# Designing a nanobody against ribosome-binding factor A

The target is ribosome-binding factor A from Pseudomonadota, a bacterial protein that helps the small ribosomal subunit mature.

Target sequence: MPREFSRALRVGEQIHRELAVLIRTELKDPGVGMITLGDVEVSRDLAYARVYFTVLGDDAARTASESALRRASGFLRRELGRRMRLRIVPELRFVYDDSQAHGDRLDALIAKALRQDRERHSED

Starting nanobody: EVQLVESGGGQVETGGSLRLSCQASGSISSFTWIAWFRQRPGKEREFVATISLRSNILTYGSSVKGRFTISRDNAKSTVYLQMNSLKPEDTAVYYCYADYFDNSSWGQGTQVTVSS

The site spans the target's N-terminal helix, a strand and loop at residues 38–44, and its C-terminal helix. Numbering is sequential along each chain and follows no antibody scheme. All structures and outcomes are computed, with no experiment behind them.

Each candidate is built on the incumbent, the best design so far, and compared with it.

## 1. F31Y/N103F

F31 in CDR1 lies against target G12, E13, H16, D39 and V40, while N103 in CDR3 only grazes target K112. Does F31Y/N103F improve predicted binding?

Yes, greatly, and it becomes the incumbent. Y31 moves to target F5, and CDR1 gives up its hydrogen bonds to target E13. F103 meets target E4, F5, A8 and R44. Both rings plausibly bury nonpolar surface around F5, though neither earns the credit alone.

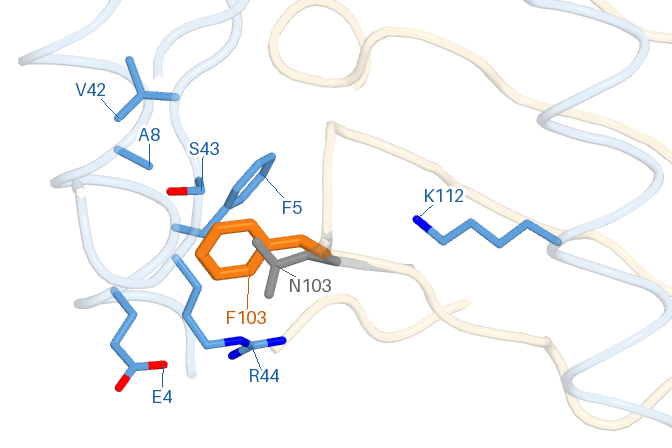
N103F near target E4, F5, A8 and R44, with the old side chain gray, the new one orange and target residues blue. In every panel, a dashed line is a polar contact in that particular model; the text follows the consensus of the predictions, so the two can differ.

## 2. Y31I/Y100P

Y31 rests on target F5. Y100 in CDR3 touches target F5, L9 and E41 and hydrogen-bonds to the V42 backbone. Would Y31I/Y100P bind any differently?

Yes, far more weakly by prediction. No reliable pose emerges. Removing both rings probably strips the F5 patch, and proline may also distort CDR3.

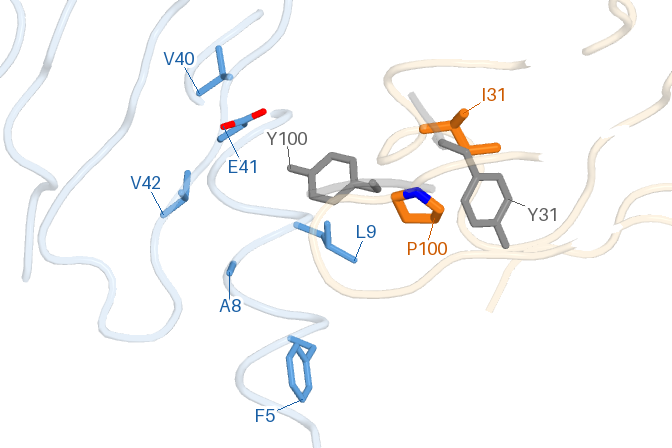
Y31I/Y100P near target F5, L9, E41 and V42.

## 3. F101M/D102T

In CDR3, F101 covers target E41, V42, S43, Y48 and R50, and D102 sits against target S43 and R44. What is the expected effect of F101M/D102T?

Binding is expected to diminish sharply. The pose shifts, M101 loses target S43, Y48 and R50, and T102 hardly reaches the target. Losing either the broad ring or the acid could be responsible.

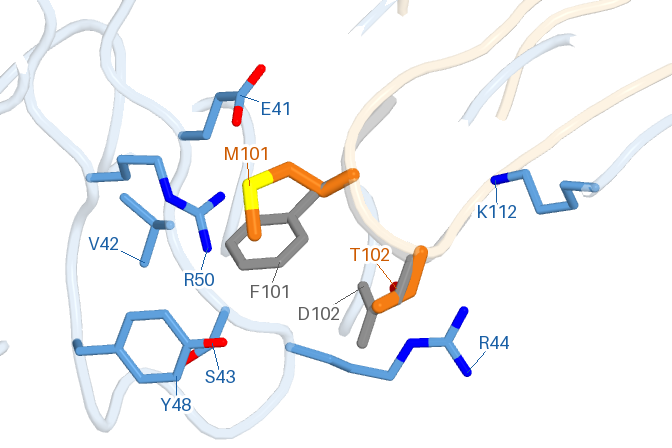
F101M/D102T near target E41, S43, R44, Y48 and R50.

## 4. Y31S

The incumbent's Y31 leans on target F5. Does Y31S strengthen modelled binding?

No, it declines steeply. S31 lies by target D39 and E41 instead, and binder S30 loses target F5 and L9. This lone substitution suggests that a bulky ring holds CDR1 against the N-terminal helix.

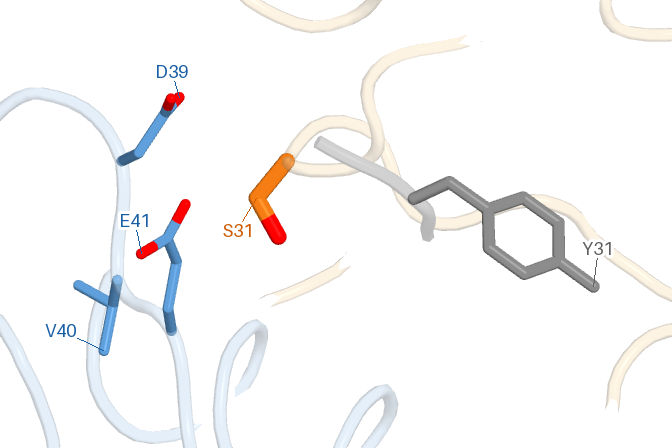
Y31S near target D39, V40 and E41, with the old binder laid onto the new pose.

## 5. S52H

S52 in CDR2 just brushes target H102. Would S52H change how the nanobody binds?

Yes, it is predicted to bind more strongly and becomes the incumbent. H52 packs against target H102 and hydrogen-bonds to target D39, while binder R54 gains a hydrogen bond to target H16. The longer polar side chain seems to bridge strand and helix where serine falls short.

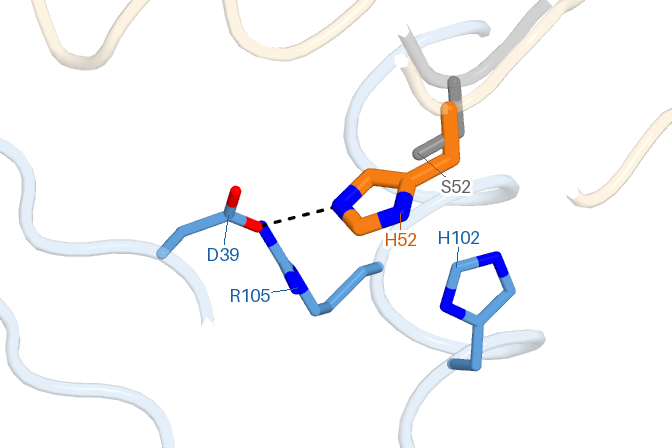
S52H near target D39, H102 and R105.

## 6. S55T/Y100S

S55 in CDR2 skims target H102. Y100 contacts target F5, L9 and E41 and bonds to the A8 and V42 backbones. What should S55T/Y100S do to binding?

It is expected to diminish it greatly. T55 has no lasting contact, S100 merely grazes target K112, and binder H52 loses its bond to target D39. Given how much Y100 does, its removal is the likelier cause.

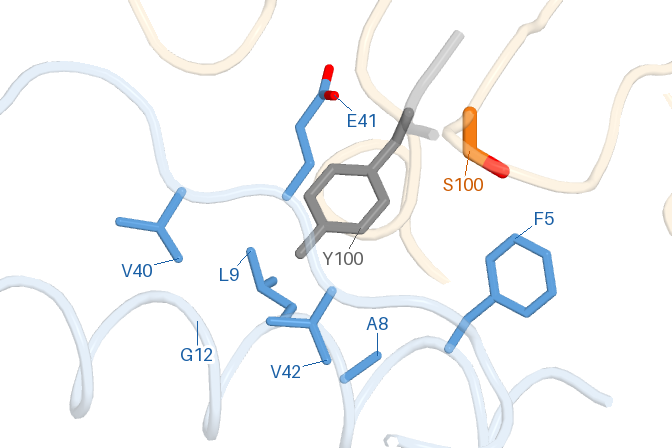
Y100S near target F5, A8, L9, E41 and V42.

## 7. I34V/N56D

Neither I34 in CDR1 nor N56 in CDR2 keeps in contact with the target. Does I34V/N56D improve predicted binding?

No, it is on a par, so the incumbent stays. V34 and D56 also remain off the interface, which probably explains the tolerance.

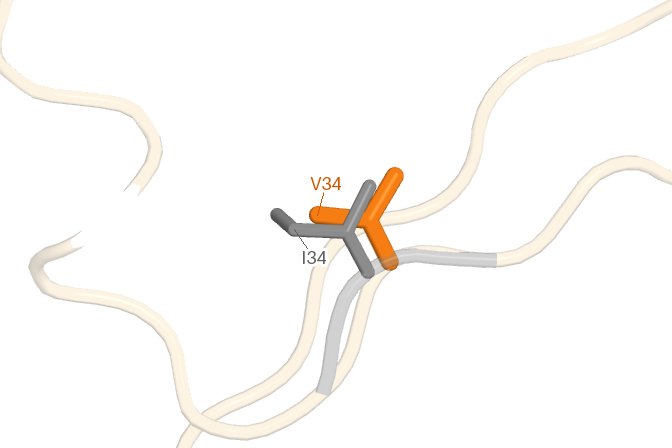
I34V, with no target residue close enough to draw.

## 8. Y31V/F101L

Y31 touches target F5, and F101 spans target E41 to S43, Y48 and R50. Would Y31V/F101L bind any differently?

Yes, much more weakly in the model. V31 has no stable contact, while L101 keeps everything except target R50. The cost of Y31S makes position 31 the stronger suspect.

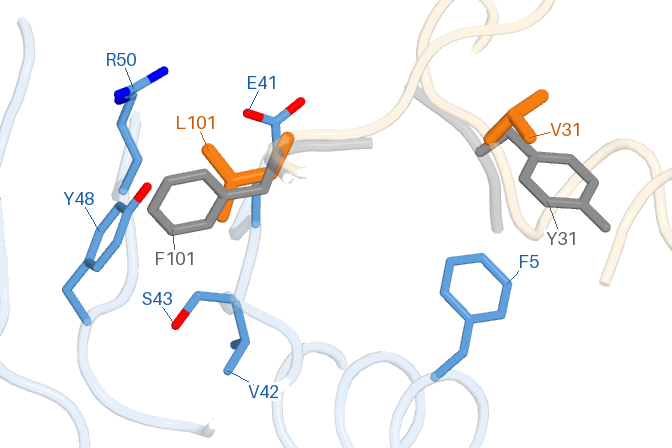
Y31V/F101L near target F5, E41, Y48 and R50.

## 9. W33Y

W33 in CDR1 lies across target H102, R105, L106 and L109 on the C-terminal helix. What is the expected effect of W33Y?

Binding is expected to diminish. Y33 retains only target L109, and binder T50 loses target L106. A single ring appears too small to cover this stretch of helix.

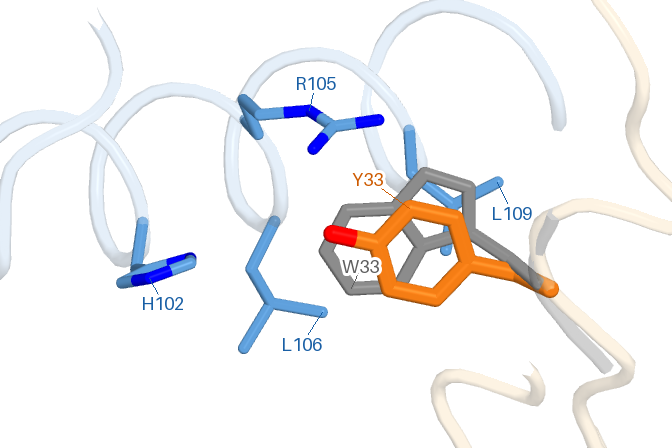
W33Y near target H102, R105, L106 and L109.

## 10. S30A

S30 in CDR1 touches target L9. Does S30A give better modelled binding?

No, it is about level and is not kept. A30 still meets target L9, suggesting that the hydroxyl adds little here.

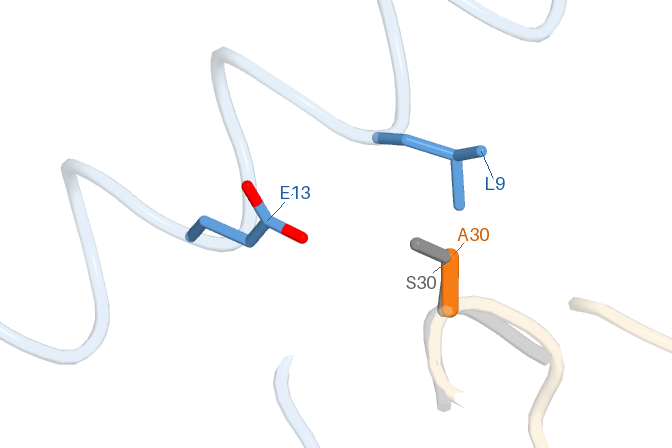
S30A near target L9 and E13.

## 11. R54H/D102G

R54 in CDR2 forms a salt bridge with target D39 and hydrogen-bonds to target H16 and the G38 backbone. D102 packs against target S43 and R44 and bonds to the R44 backbone. Would R54H/D102G alter binding?

Yes, it is predicted to be far weaker. H54 touches only target G38, and G102 keeps only a backbone bond to target R44. Polar anchors go at both positions, so either could explain the drop.

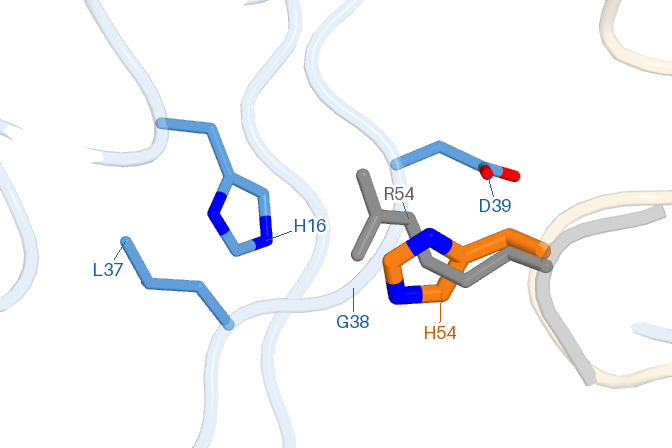
R54H near target H16, G38 and D39.

## 12. Y97A/D102Q

Y97 in CDR3 rests on target L109 and A113, and D102 holds the target's S43–R44 loop. What effect should Y97A/D102Q have?

Binding is expected to fall sharply, and the model finds no dependable pose. Alanine probably uncovers nonpolar helix surface, while glutamine removes a charge beside target R44.

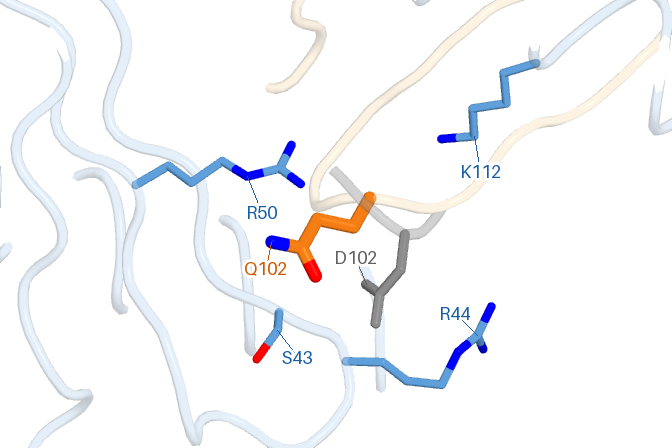
D102Q near target S43, R44, R50 and K112, with the variant laid onto the earlier design's pose.

## 13. F103L/S104T

F103 contacts target E4, F5, A8 and R44, and S104 in CDR3 hydrogen-bonds to target Q116. Does F103L/S104T improve predicted binding?

No, it is comparable, and the incumbent stands. L103 keeps target F5 and R44, while T104 preserves the bond and adds target K112. Leucine may be greasy enough here, or threonine may offset a loss.

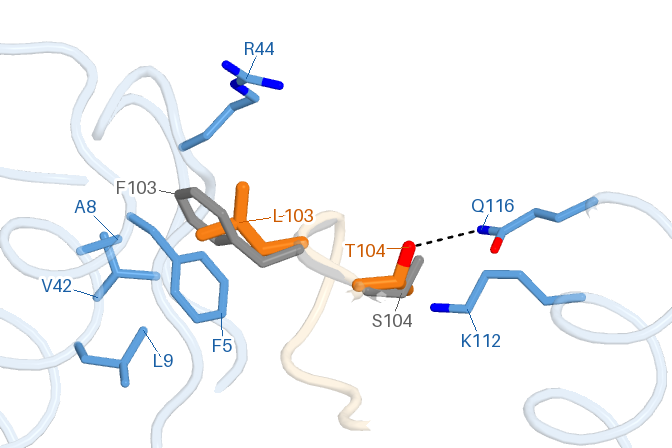
F103L/S104T near target F5, R44, K112 and Q116.

## 14. R54K/D102L

R54 engages target H16, G38 and D39, while D102 engages target S43 and R44. Would R54K/D102L bind any differently?

Yes, far more weakly by prediction. K54 touches target G38 and D39 without the salt bridge or hydrogen bonds, and L102 leaves the loop. Lysine seems unable to copy arginine's network, but its share of the loss is unknown.

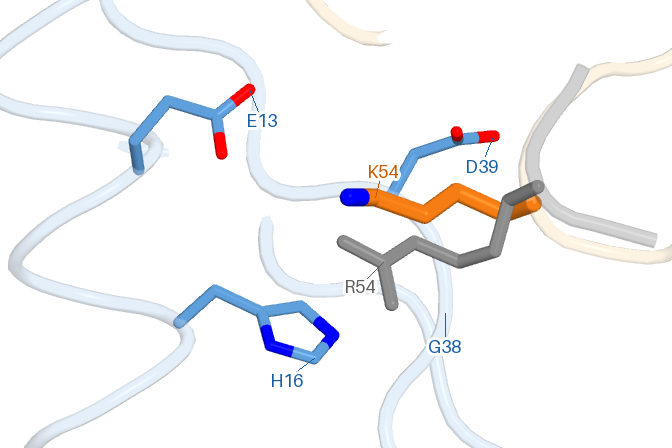
R54K near target E13, H16, G38 and D39.

## 15. Y31Q/F101L

Y31 sits on target F5, and F101 on target E41 to S43, Y48 and R50. What is the expected effect of Y31Q/F101L?

Binding is expected to diminish greatly, with no trustworthy pose. This fits a need for a ring at 31, although F101L may contribute.

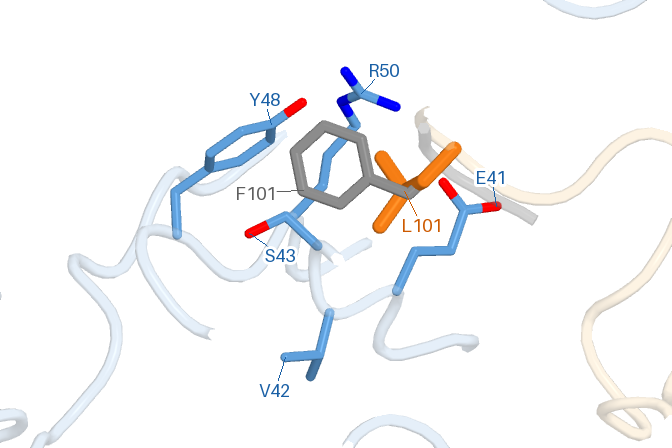
F101L near target E41, V42, S43, Y48 and R50.

## 16. D102E

D102 touches target S43 and R44 and hydrogen-bonds to the R44 backbone. Does D102E improve modelled binding?

No, it is on a par and is not adopted. E102 keeps target S43 and the bonds to R44. An acid plausibly suits this basic neighborhood, though the uncharged replacements all came with other substitutions.

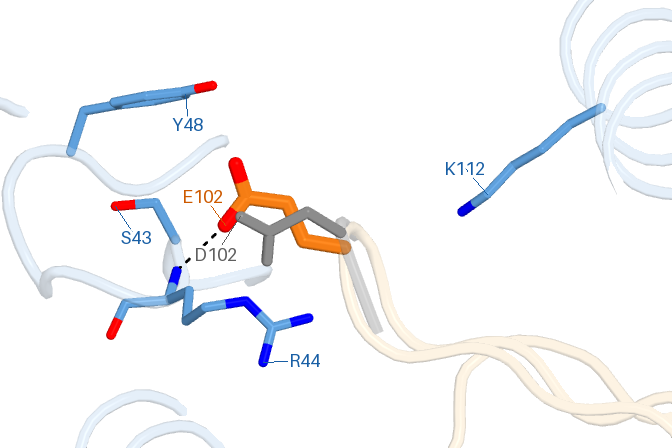
D102E near target S43, R44, Y48 and K112.

## 17. S29L/I34V

S29 and I34, both in CDR1, make no persistent target contact. Would S29L/I34V change binding?

Yes, it is predicted to bind more strongly and becomes the incumbent. Neither new residue holds a target contact, though binder V2 gains target P2. That contact also appears with the neutral I34V/N56D, so the contacts do not explain the gain. S29L may help shape the loop, but it is never tried alone.

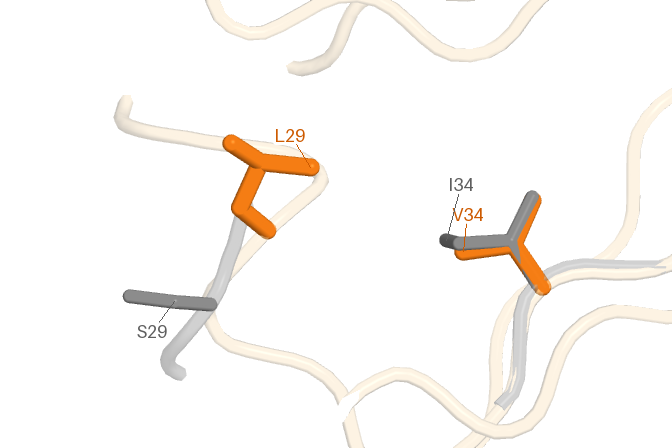
S29L/I34V, with no target residue close enough to draw.

## What this target wants

The best design carries S29L/F31Y/I34V/S52H/N103F. It has a confidently modelled interface and is predicted to bind far better than the start.

Final sequence: EVQLVESGGGQVETGGSLRLSCQASGSILSYTWVAWFRQRPGKEREFVATIHLRSNILTYGSSVKGRFTISRDNAKSTVYLQMNSLKPEDTAVYYCYADYFDFSSWGQGTQVTVSS

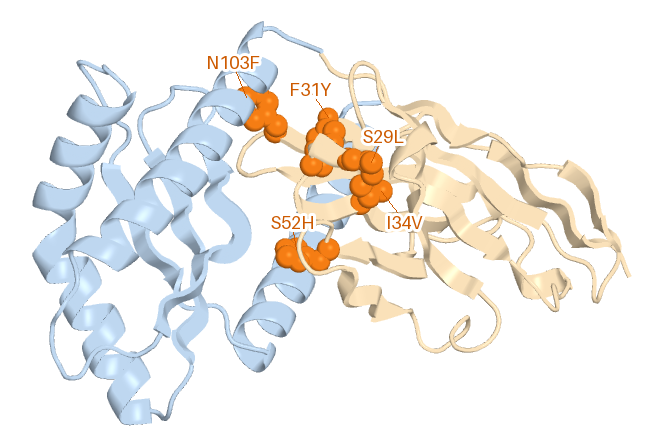
The final complex, with the target pale blue, the binder pale orange and side chains that differ from the start as orange spheres.

Around target F5, the predictions favor tyrosines at binder positions 31 and 100 and a large nonpolar residue at 103. Along the C-terminal helix they favor tryptophan at 33, with Y97 and framework residues F37 and F47 covering more nonpolar surface. Binder R45 and D99 pair with target D117 and K112, though neither is varied.

On the strand and loop, they favor histidine at 52 and arginine at 54 facing target D39, phenylalanine at 101, and either acid at 102. Support for 54, 97, 100, 101 and the charge at 102 rests on paired substitutions, so it is less certain.

The predictions argue against shrinking the rings at 31, 33, 97, 100 and 101 or disturbing the polar anchors at 54 and 102. Positions 30, 34, 56 and 104 appear to tolerate modest changes.